Minibinder variants against a pentapeptide repeat protein

The target was a pentapeptide repeat-containing protein from Nitrospinota.

Target sequence: MSSEKSRAENSKKALQKADFTGADLKEADLSSGVLIEACLKNADLTEADLSEADISSANFEGARLHRTLLYRSRGLNTNFSRAILTQANLVEANLVSANFGHANLSESDMEGVDLKNAQLKNANLIDTNMTGAYLSNADLSGADFTNSDLIAADLSDSDLTGANFENAYLNHADLSGANLQKARNLTPDQIETTFINRETLFPDTILIVWISDTEYEFGSR

Starting binder sequence: SEPDVQKRVLDLLIAILAIYDNDNITDEDLAELEALEEAFEELVEEALTDESGVSADDKEMIEGQAKRYERSKAWFQKKRARQQ

Predicted complex (target, then binder):
């Protein structure tokens, strides 16, 4: 057990601006901790508990967060760029405007997560549960949603340019105003129960023919 | 500090949507659907009161789930009308 782990746990309600760069924090109990503006760059938080912690503006760039609990955490403007969050629990976390650029979120549970205005460019979201996620205005360009569950997700006004939807479940998702240009492996069957509008942009492989403001048909290409 | 009301709302929504997506809905499924819709609507109404103890952030997300529910319900009703 590292001395950094013990110090973090013992002071978890007072870790604002703390520097844990590269620290070994595996299995640390930081639940309900206050880590506002803390630096956890390249830290190892494998199986740590950050449930209900306030990690707003903290820096987790390059951190290892494998199987980390972030359930209902608060992370406004938190930096997770290039972090490894495989199999993490992000259920109901508030991650508004967080940065997950190039992060590996594969196999994570993100049910009901708030990712409004988040940056997820080129994120690995393979095998994720994003049921009911709030992703409006997010940058999801180049993200990989292979085998992901996006049922009832709010993807309105998001940038999905070049994203991969192989075997993704989009049933009842809101795609109003979303940019799906160059989206890969997106099919008419995946679109059928989604909500789209005239501002939704589609890849060349999908042609929408509008009948009214709310009704459309797939056209022939 | 309140546990998982948002998750309970979302779980009910997903159960409802599974029935909406079923192309071979039975009378038993419709009875279950009616119960699920009632439970969802009651939980949302309760959760959005000031007395609920649900945080403002969680209320915003629950309102979003309620909006998606209403869109999907309308879609389902239209689907069934076509199948007469």
């Amino acid at each position: 057990m590292s001395s950094e782990k013990s110090r973090a746990e013992n002071s978890k309600k007072a870790l604002q601006k703390a520097d844990f760069t590269g620290a070994d924090l595996k299995e640390a109990d930081l639940s309900s901790g206050v880590l506002i503006e803390a630096c956890l760059k390249n830290a190892d938080l494998t199986e740590a508990d950050l449930s209900e912690a306030d990690i707003s503006s903290a820096n987790f760039e390059g951190a290892r967060l494998h199987r980390t609990l972030l359930y209902r955490s608060r992370g406004l403007n938190t930096n997770f760029s290039r972090a490894i969050l495989t199999q993490a629990n992000l259920v109901e976390a508030n991650l508004v405007s967080a940065n997950f650029g190039h992060a590996n979120l594969s196999e994570s549970d993100m049910e009901g997560v708030d990712l409004k205005n988040a940056q997820l460019k080129n994120a690995n979201l393979i095998d994720t549960n994003m049921t009911g996620a709030y992703l409006s205005n997010a940058d999801l360009s180049g993200a990989d949603f292979t085998n992901s569950d996006l049922i009832a997700a709010d993807l309105s006004d998001s940038d999905l340019t070049g994203a991969n939807f192989e075997n993704a479940y989009l049933n009842h998702a809101d795609l109003s105003g979303a940019n799906l240009q160059k989206a890969r492996n997106l099919t008419p069957d995946q679109i059928e129960t989604t909500f789209i509008n005239r501002e939704t942009l589609f890849p060349d492989t999908i042609l929408i023919v509008w009948i009214s403001d709310t009704e459309y048909e797939f056209g022939s290409r | 500090s309140e546990p998982d009301v948002q998750k309970r709302v979302l779980d009910l929504l997903i159960a409802i949507l599974a029935i909406y997506d079923n192309d071979n809905i039975t009378d038993e499924d419709l009875a279950e659907l009616e119960a699920l819709e009632e439970a969802f609507e009651e939980l949302v109404e309760e959760a959005l009161t000031d007395e609920s103890g649900v945080s403002a952030d969680d209320k915003e997300m629950i309102e979003g789930q309620a909006k998606r529910y209403e869109r999907s319900k309308a879609w389902f009703q239209k689907k069934r009308a076509r199948q007469q």

Nothing was measured in the lab: every structure and every effect came from computational prediction.

The first variant changed the binder's aspartate 21 to proline and arginine 71 to leucine. Against the starting baseline, the modelled interface deteriorated sharply. Asp21 in helix 1 had hydrogen-bonded to the target's Asn171 and His172, while Arg71 in helix 3 had met its Asp174 and Phe195. No reliable pose emerged. Proline may have disrupted the helix, but neither swap was tested alone.

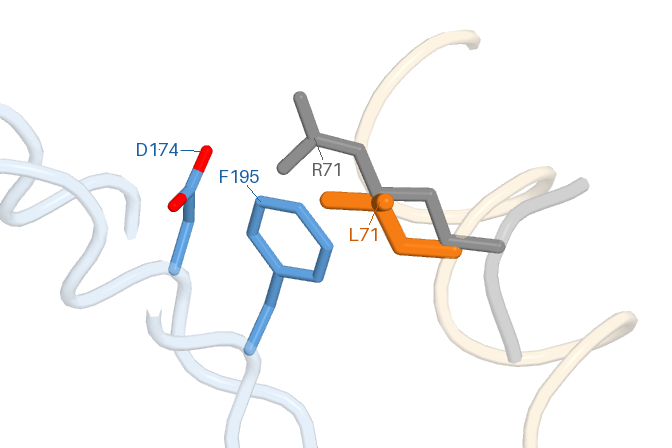
Arginine 71 to leucine, with the old side chain gray, the new one orange, and target Asp174 and Phe195 blue. Here and below, any dashes link polar atoms that lie close in one sampled model; only those that persist from model to model count as bonds in the text.

Swapping leucine 17 to threonine in helix 1 made the modelled interface deteriorate. Both side chains touched the target's His172, but threonine is smaller, more polar and less suited to a helix, so it probably supported that contact less well.

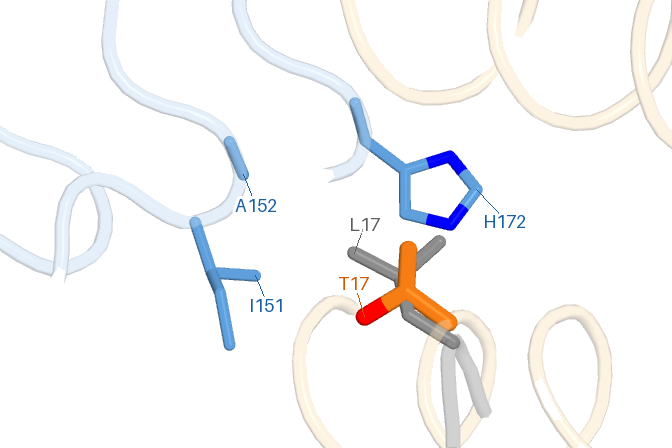
Leucine 17 to threonine, with target Ile151, Ala152 and His172.

With leucine 10 to tyrosine and leucine 17 to alanine, both in helix 1, the modelled interface deteriorated severely. The leucines had rested against the target's Glu111, Gly132 and His172. The variant could not be placed with confidence, so crowding by tyrosine and a gap left by alanine remained only possibilities.

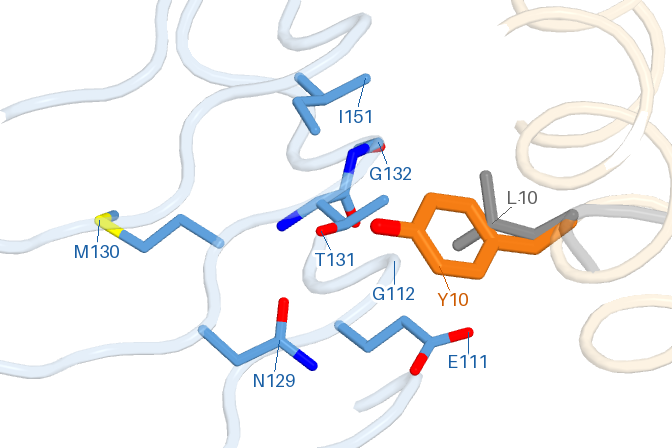
Leucine 10 to tyrosine, laid onto the earlier pose, with target Glu111, Thr131 and Gly132.

Leucine 10 to asparagine came next, and the modelled interface deteriorated. Asn10 hydrogen-bonded to the target's Glu111 but gave up leucine's packing against Glu111 and Gly132. A short polar side chain apparently could not replace that coverage.

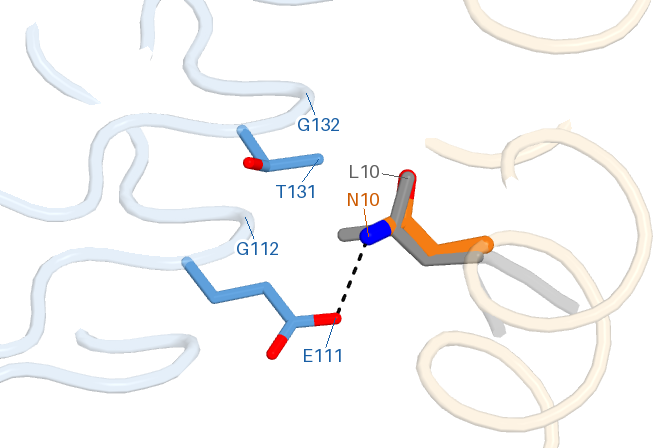
Leucine 10 to asparagine, with target Glu111 and Gly132.

Changing aspartate 4 to threonine, in the loop before helix 1, improved the modelled interface greatly. Asp4 had held a negative charge near the target's Glu92. Thr4 hydrogen-bonded to that glutamate and touched target Arg72, so the gain plausibly came from turning repulsion into a favorable contact. This variant became the baseline.

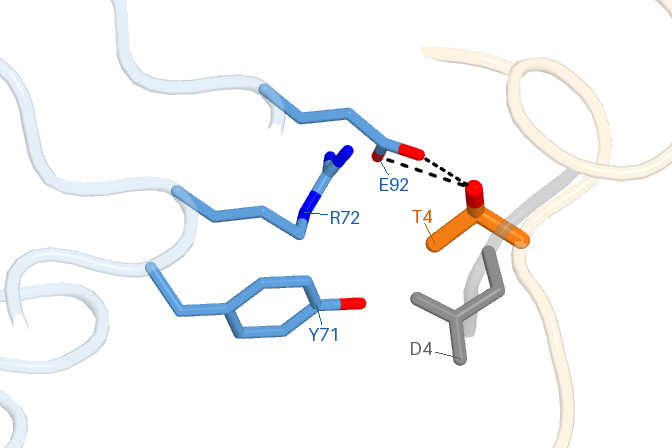
Aspartate 4 to threonine, with target Tyr71, Arg72 and Glu92.

The next variant combined aspartate 21 to glutamine with arginine 68 to valine, and the modelled interface deteriorated markedly. Gln21 kept the hydrogen bonds to the target's Asn171 and His172. In helix 3, Val68 touched only target Ala152, losing arginine's wider reach and its bonds to the Gly132 and Ala152 backbone. That loss may have mattered, though it was not isolated.

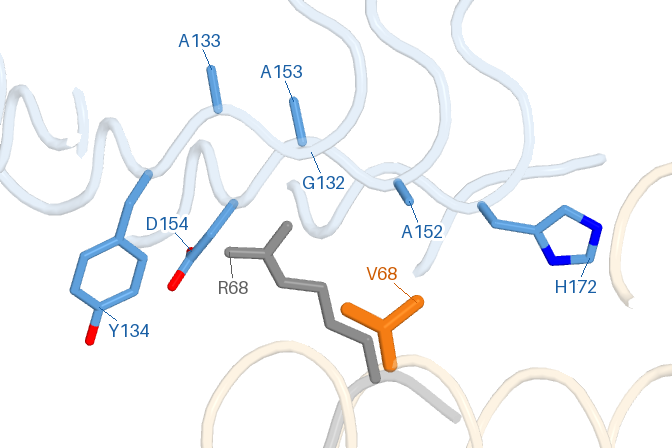
Arginine 68 to valine, with target Gly132, Tyr134, Ala152 and Asp154.

After the swap of lysine 7 to leucine in helix 1, the modelled interface deteriorated. Leucine still touched the target's Glu111 and bonded to Glu92 through the backbone, but the salt bridge to Glu111 was gone. This acidic patch seemed to prefer a positive partner.

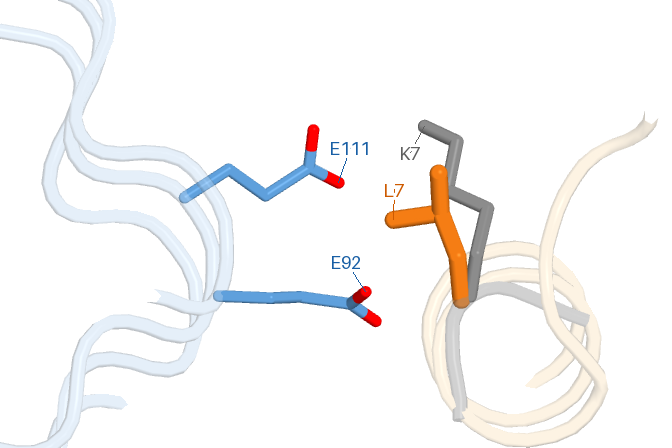
Lysine 7 to leucine, with target Glu92 and Glu111.

Glutamine 65 to tyrosine and arginine 71 to lysine, both in helix 3, together improved the modelled interface. Tyr65 kept the hydrogen bond to the backbone of target Gly132 and added packing there, while Lys71 preserved the salt bridge to target Asp174. The added packing was a plausible but unproven cause. Both swaps entered the baseline.

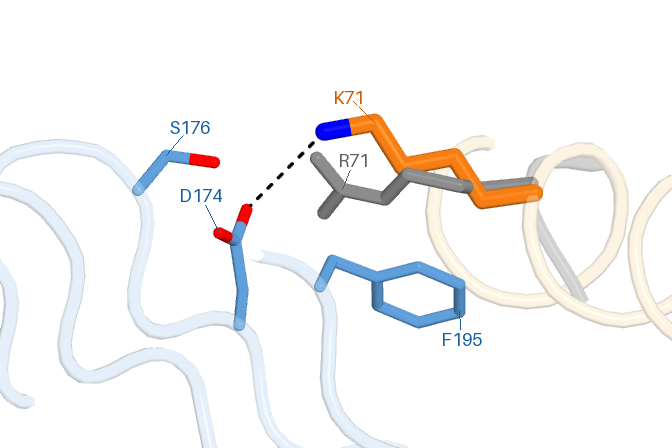
Arginine 71 to lysine, with target Asp174, Ser176 and Phe195.

When threonine 4 to isoleucine was paired with lysine 7 to histidine, the modelled interface deteriorated. Ile4 retained its packing but lost the hydrogen bond to the target's Glu92. His7 bonded to that glutamate instead of forming a salt bridge with target Glu111. Either loss could have contributed.

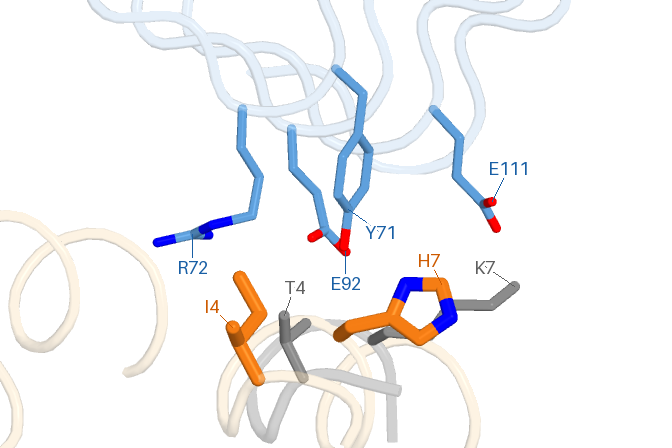
Threonine 4 to isoleucine and lysine 7 to histidine, with target Arg72, Glu92 and Glu111.

Aspartate 21 to tyrosine caused the modelled interface to deteriorate. The ring lay against the target's His172, Thr193 and Thr194, but the hydrogen bonds to Asn171 and His172 disappeared, as did binder Ser72's bond to that histidine. The extra bulk apparently did not compensate.

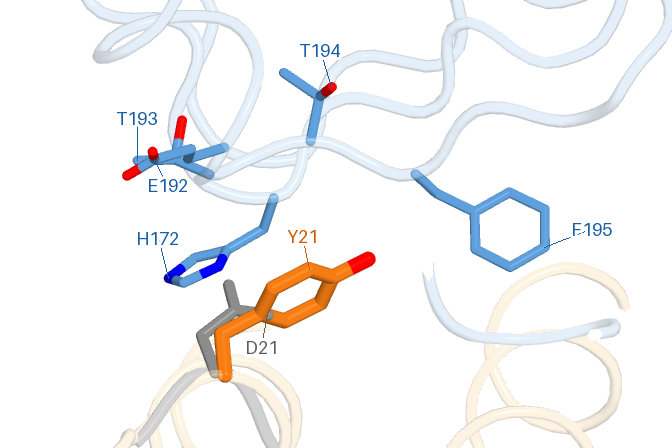
Aspartate 21 to tyrosine, with the old binder laid onto the new pose beside target His172, Thr193 and Thr194.

Lysine 7 to histidine was then combined with lysine 71 to phenylalanine. The modelled interface deteriorated. Salt bridges to the target's Glu111 and Asp174 gave way to glancing contacts, and the share of each swap could not be separated.

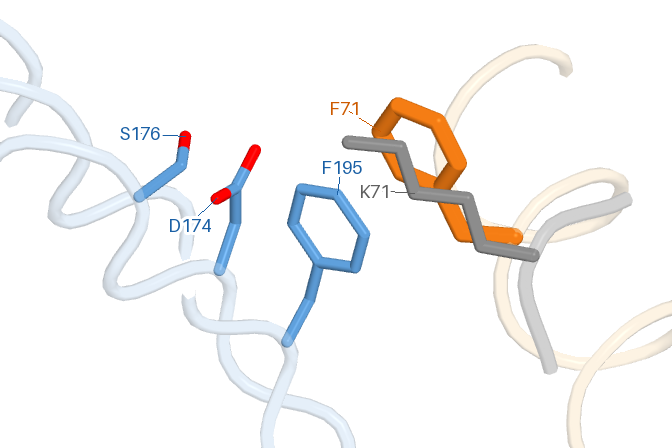
Lysine 71 to phenylalanine, with target Asp174, Ser176 and Phe195.

Leucine 10 to arginine left the modelled interface about the same. Arg10 formed salt bridges with the target's Glu92 and Glu111, and its long chain supplied packing that asparagine had lacked. Binder Gln6 lost its bond to the backbone of target Gly112, perhaps offsetting the gains. The baseline kept leucine.

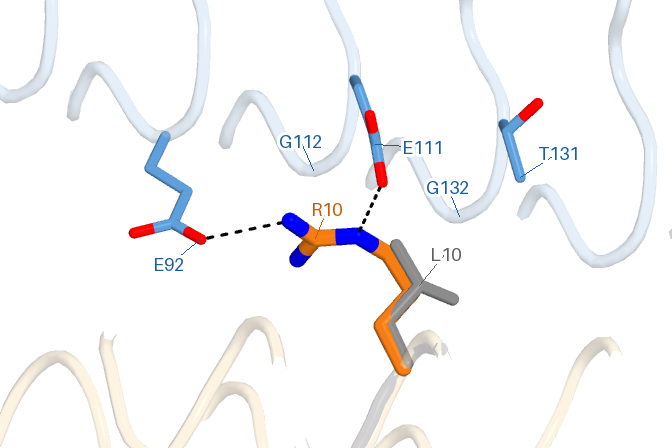
Leucine 10 to arginine, with target Glu92, Glu111 and Gly112.

With lysine 71 to aspartate, the modelled interface held steady. Asp71 lost the salt bridge to the target's Asp174 but stayed against Phe195, which binder Trp75 now also touched. The salt bridge therefore looked dispensable, although lysine remained in the baseline.

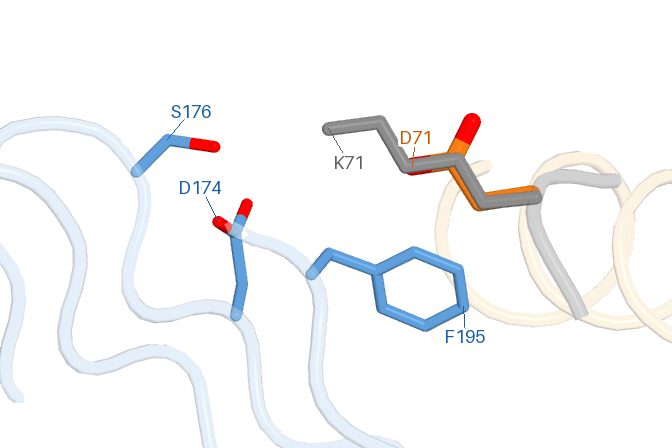
Lysine 71 to aspartate, with target Asp174, Ser176 and Phe195.

Aspartate 57 to histidine and arginine 68 to asparagine were made together in helix 3, and the modelled interface improved. His57 traded a salt bridge with the target's Arg74 for contact with its Asn94 and a hydrogen bond to Asp114. Asn68 still touched target Ala152 and, unlike valine, bonded to the target's backbone, now at His172. Either swap might have helped, and both were carried forward.

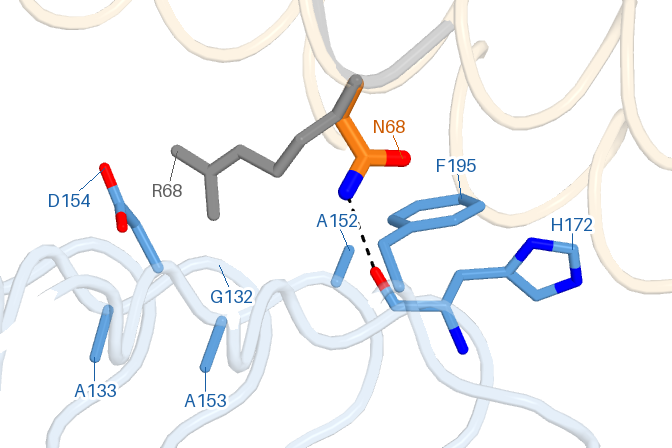
Arginine 68 to asparagine, with target Ala152, Asp154 and His172.

In helix 1, leucine 13 to lysine with tyrosine 20 to phenylalanine left the modelled interface essentially unchanged. Position 13 still only grazed the target's Ala152, and either ring at position 20 leaned on target His172, suggesting that the hydroxyl mattered little. Neither swap was kept.

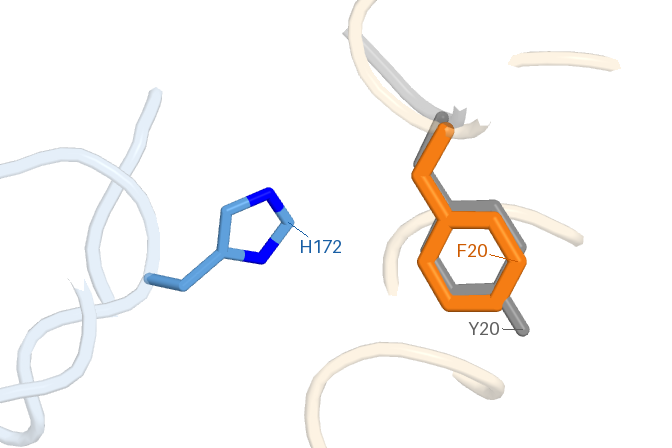
Tyrosine 20 to phenylalanine, with target His172.

On changing methionine 61 to asparagine and serine 72 to lysine in helix 3, the modelled interface deteriorated. Asn61 stayed beside the target's Tyr134 but no longer covered Asp114. Lys72 exchanged a hydrogen bond to target His172 for one to the Thr193 backbone, and binder Asp21 lost its bond to target Asn171. The cost could have arisen at either site.

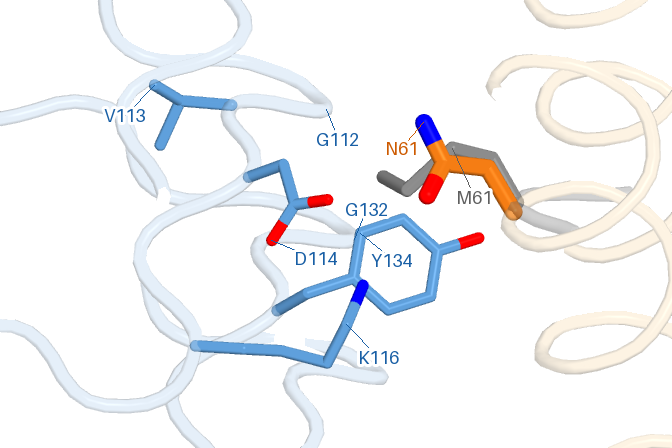
Methionine 61 to asparagine, with target Asp114 and Tyr134.

Another variant carried leucine 13 to methionine and tyrosine 65 to glutamate, and its modelled interface deteriorated. Met13 remained peripheral. Glu65 hydrogen-bonded to the target's Tyr134 but lost the packing and backbone bond at Gly132, which seemed the likelier cause, though it was not tested separately.

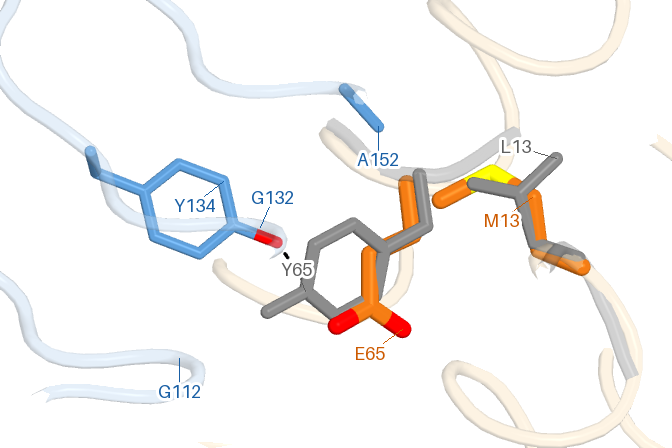
Tyrosine 65 to glutamate and leucine 13 to methionine, with target Gly132, Tyr134 and Ala152.

Pairing glutamine 6 to tyrosine with histidine 57 to threonine made the modelled interface deteriorate. In helix 1, Tyr6 kept the bond to the backbone of target Gly112. Thr57 only brushed the target's Asn94 and lost Asp114, possibly for lack of reach, but binder Thr4 and Leu10 also lost some packing, so the cause remained uncertain.

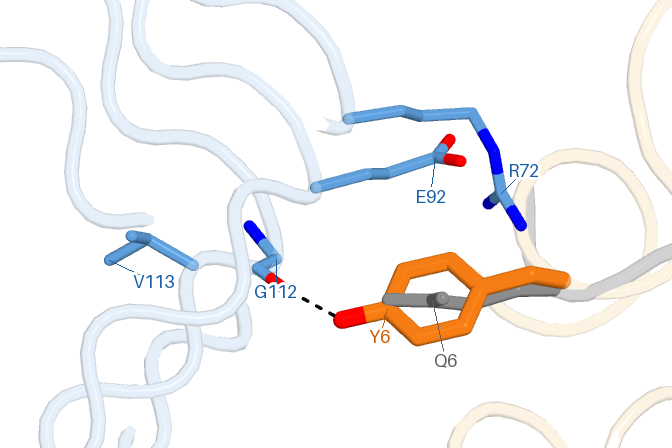
Glutamine 6 to tyrosine, with target Glu92 and Gly112.

The best design overall carried aspartate 4 to threonine, aspartate 57 to histidine, glutamine 65 to tyrosine, arginine 68 to asparagine and arginine 71 to lysine. Its modelled interface was confidently predicted and had improved greatly over the start.

Final binder sequence: SEPTVQKRVLDLLIAILAIYDNDNITDEDLAELEALEEAFEELVEEALTDESGVSAHDKEMIEGYAKNYEKSKAWFQKKRARQQ

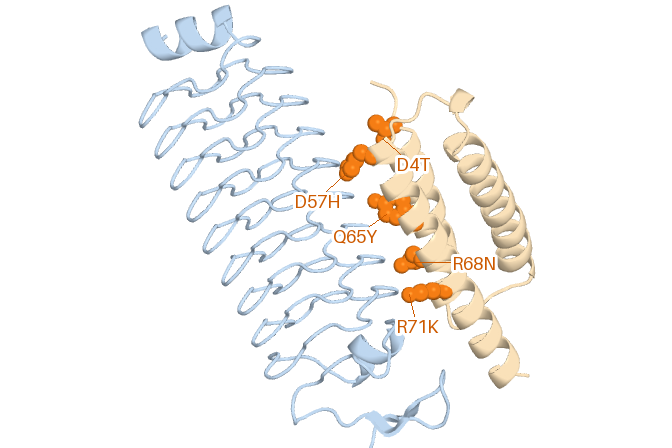
The final complex, with the target pale blue, the binder pale orange and the side chains that differ from the start as orange spheres.

The predictions favored a binder that met the target's acidic Glu92 and Glu111 with a neutral hydrogen-bonding residue at position 4, lysine at 7, and a side chain long enough to pack at 10, either leucine or arginine. Around target His172, they favored leucine at binder position 17 and hydrogen bonding from Asp21, with either tyrosine or phenylalanine at 20.

In helix 3, where the evidence came mostly from paired swaps, the predictions favored His57 and Met61 against target Asp114, Tyr65 against target Gly132, a side chain at 68 able to bond to the target's backbone, and Ser72 beside target His172. Position 71 tolerated either charge. They argued against a negative charge at 4, short polar replacements for the leucines at 10 and 17, loss of the salt bridge at 7, and trading the hydrogen bonds at 21 for bulk.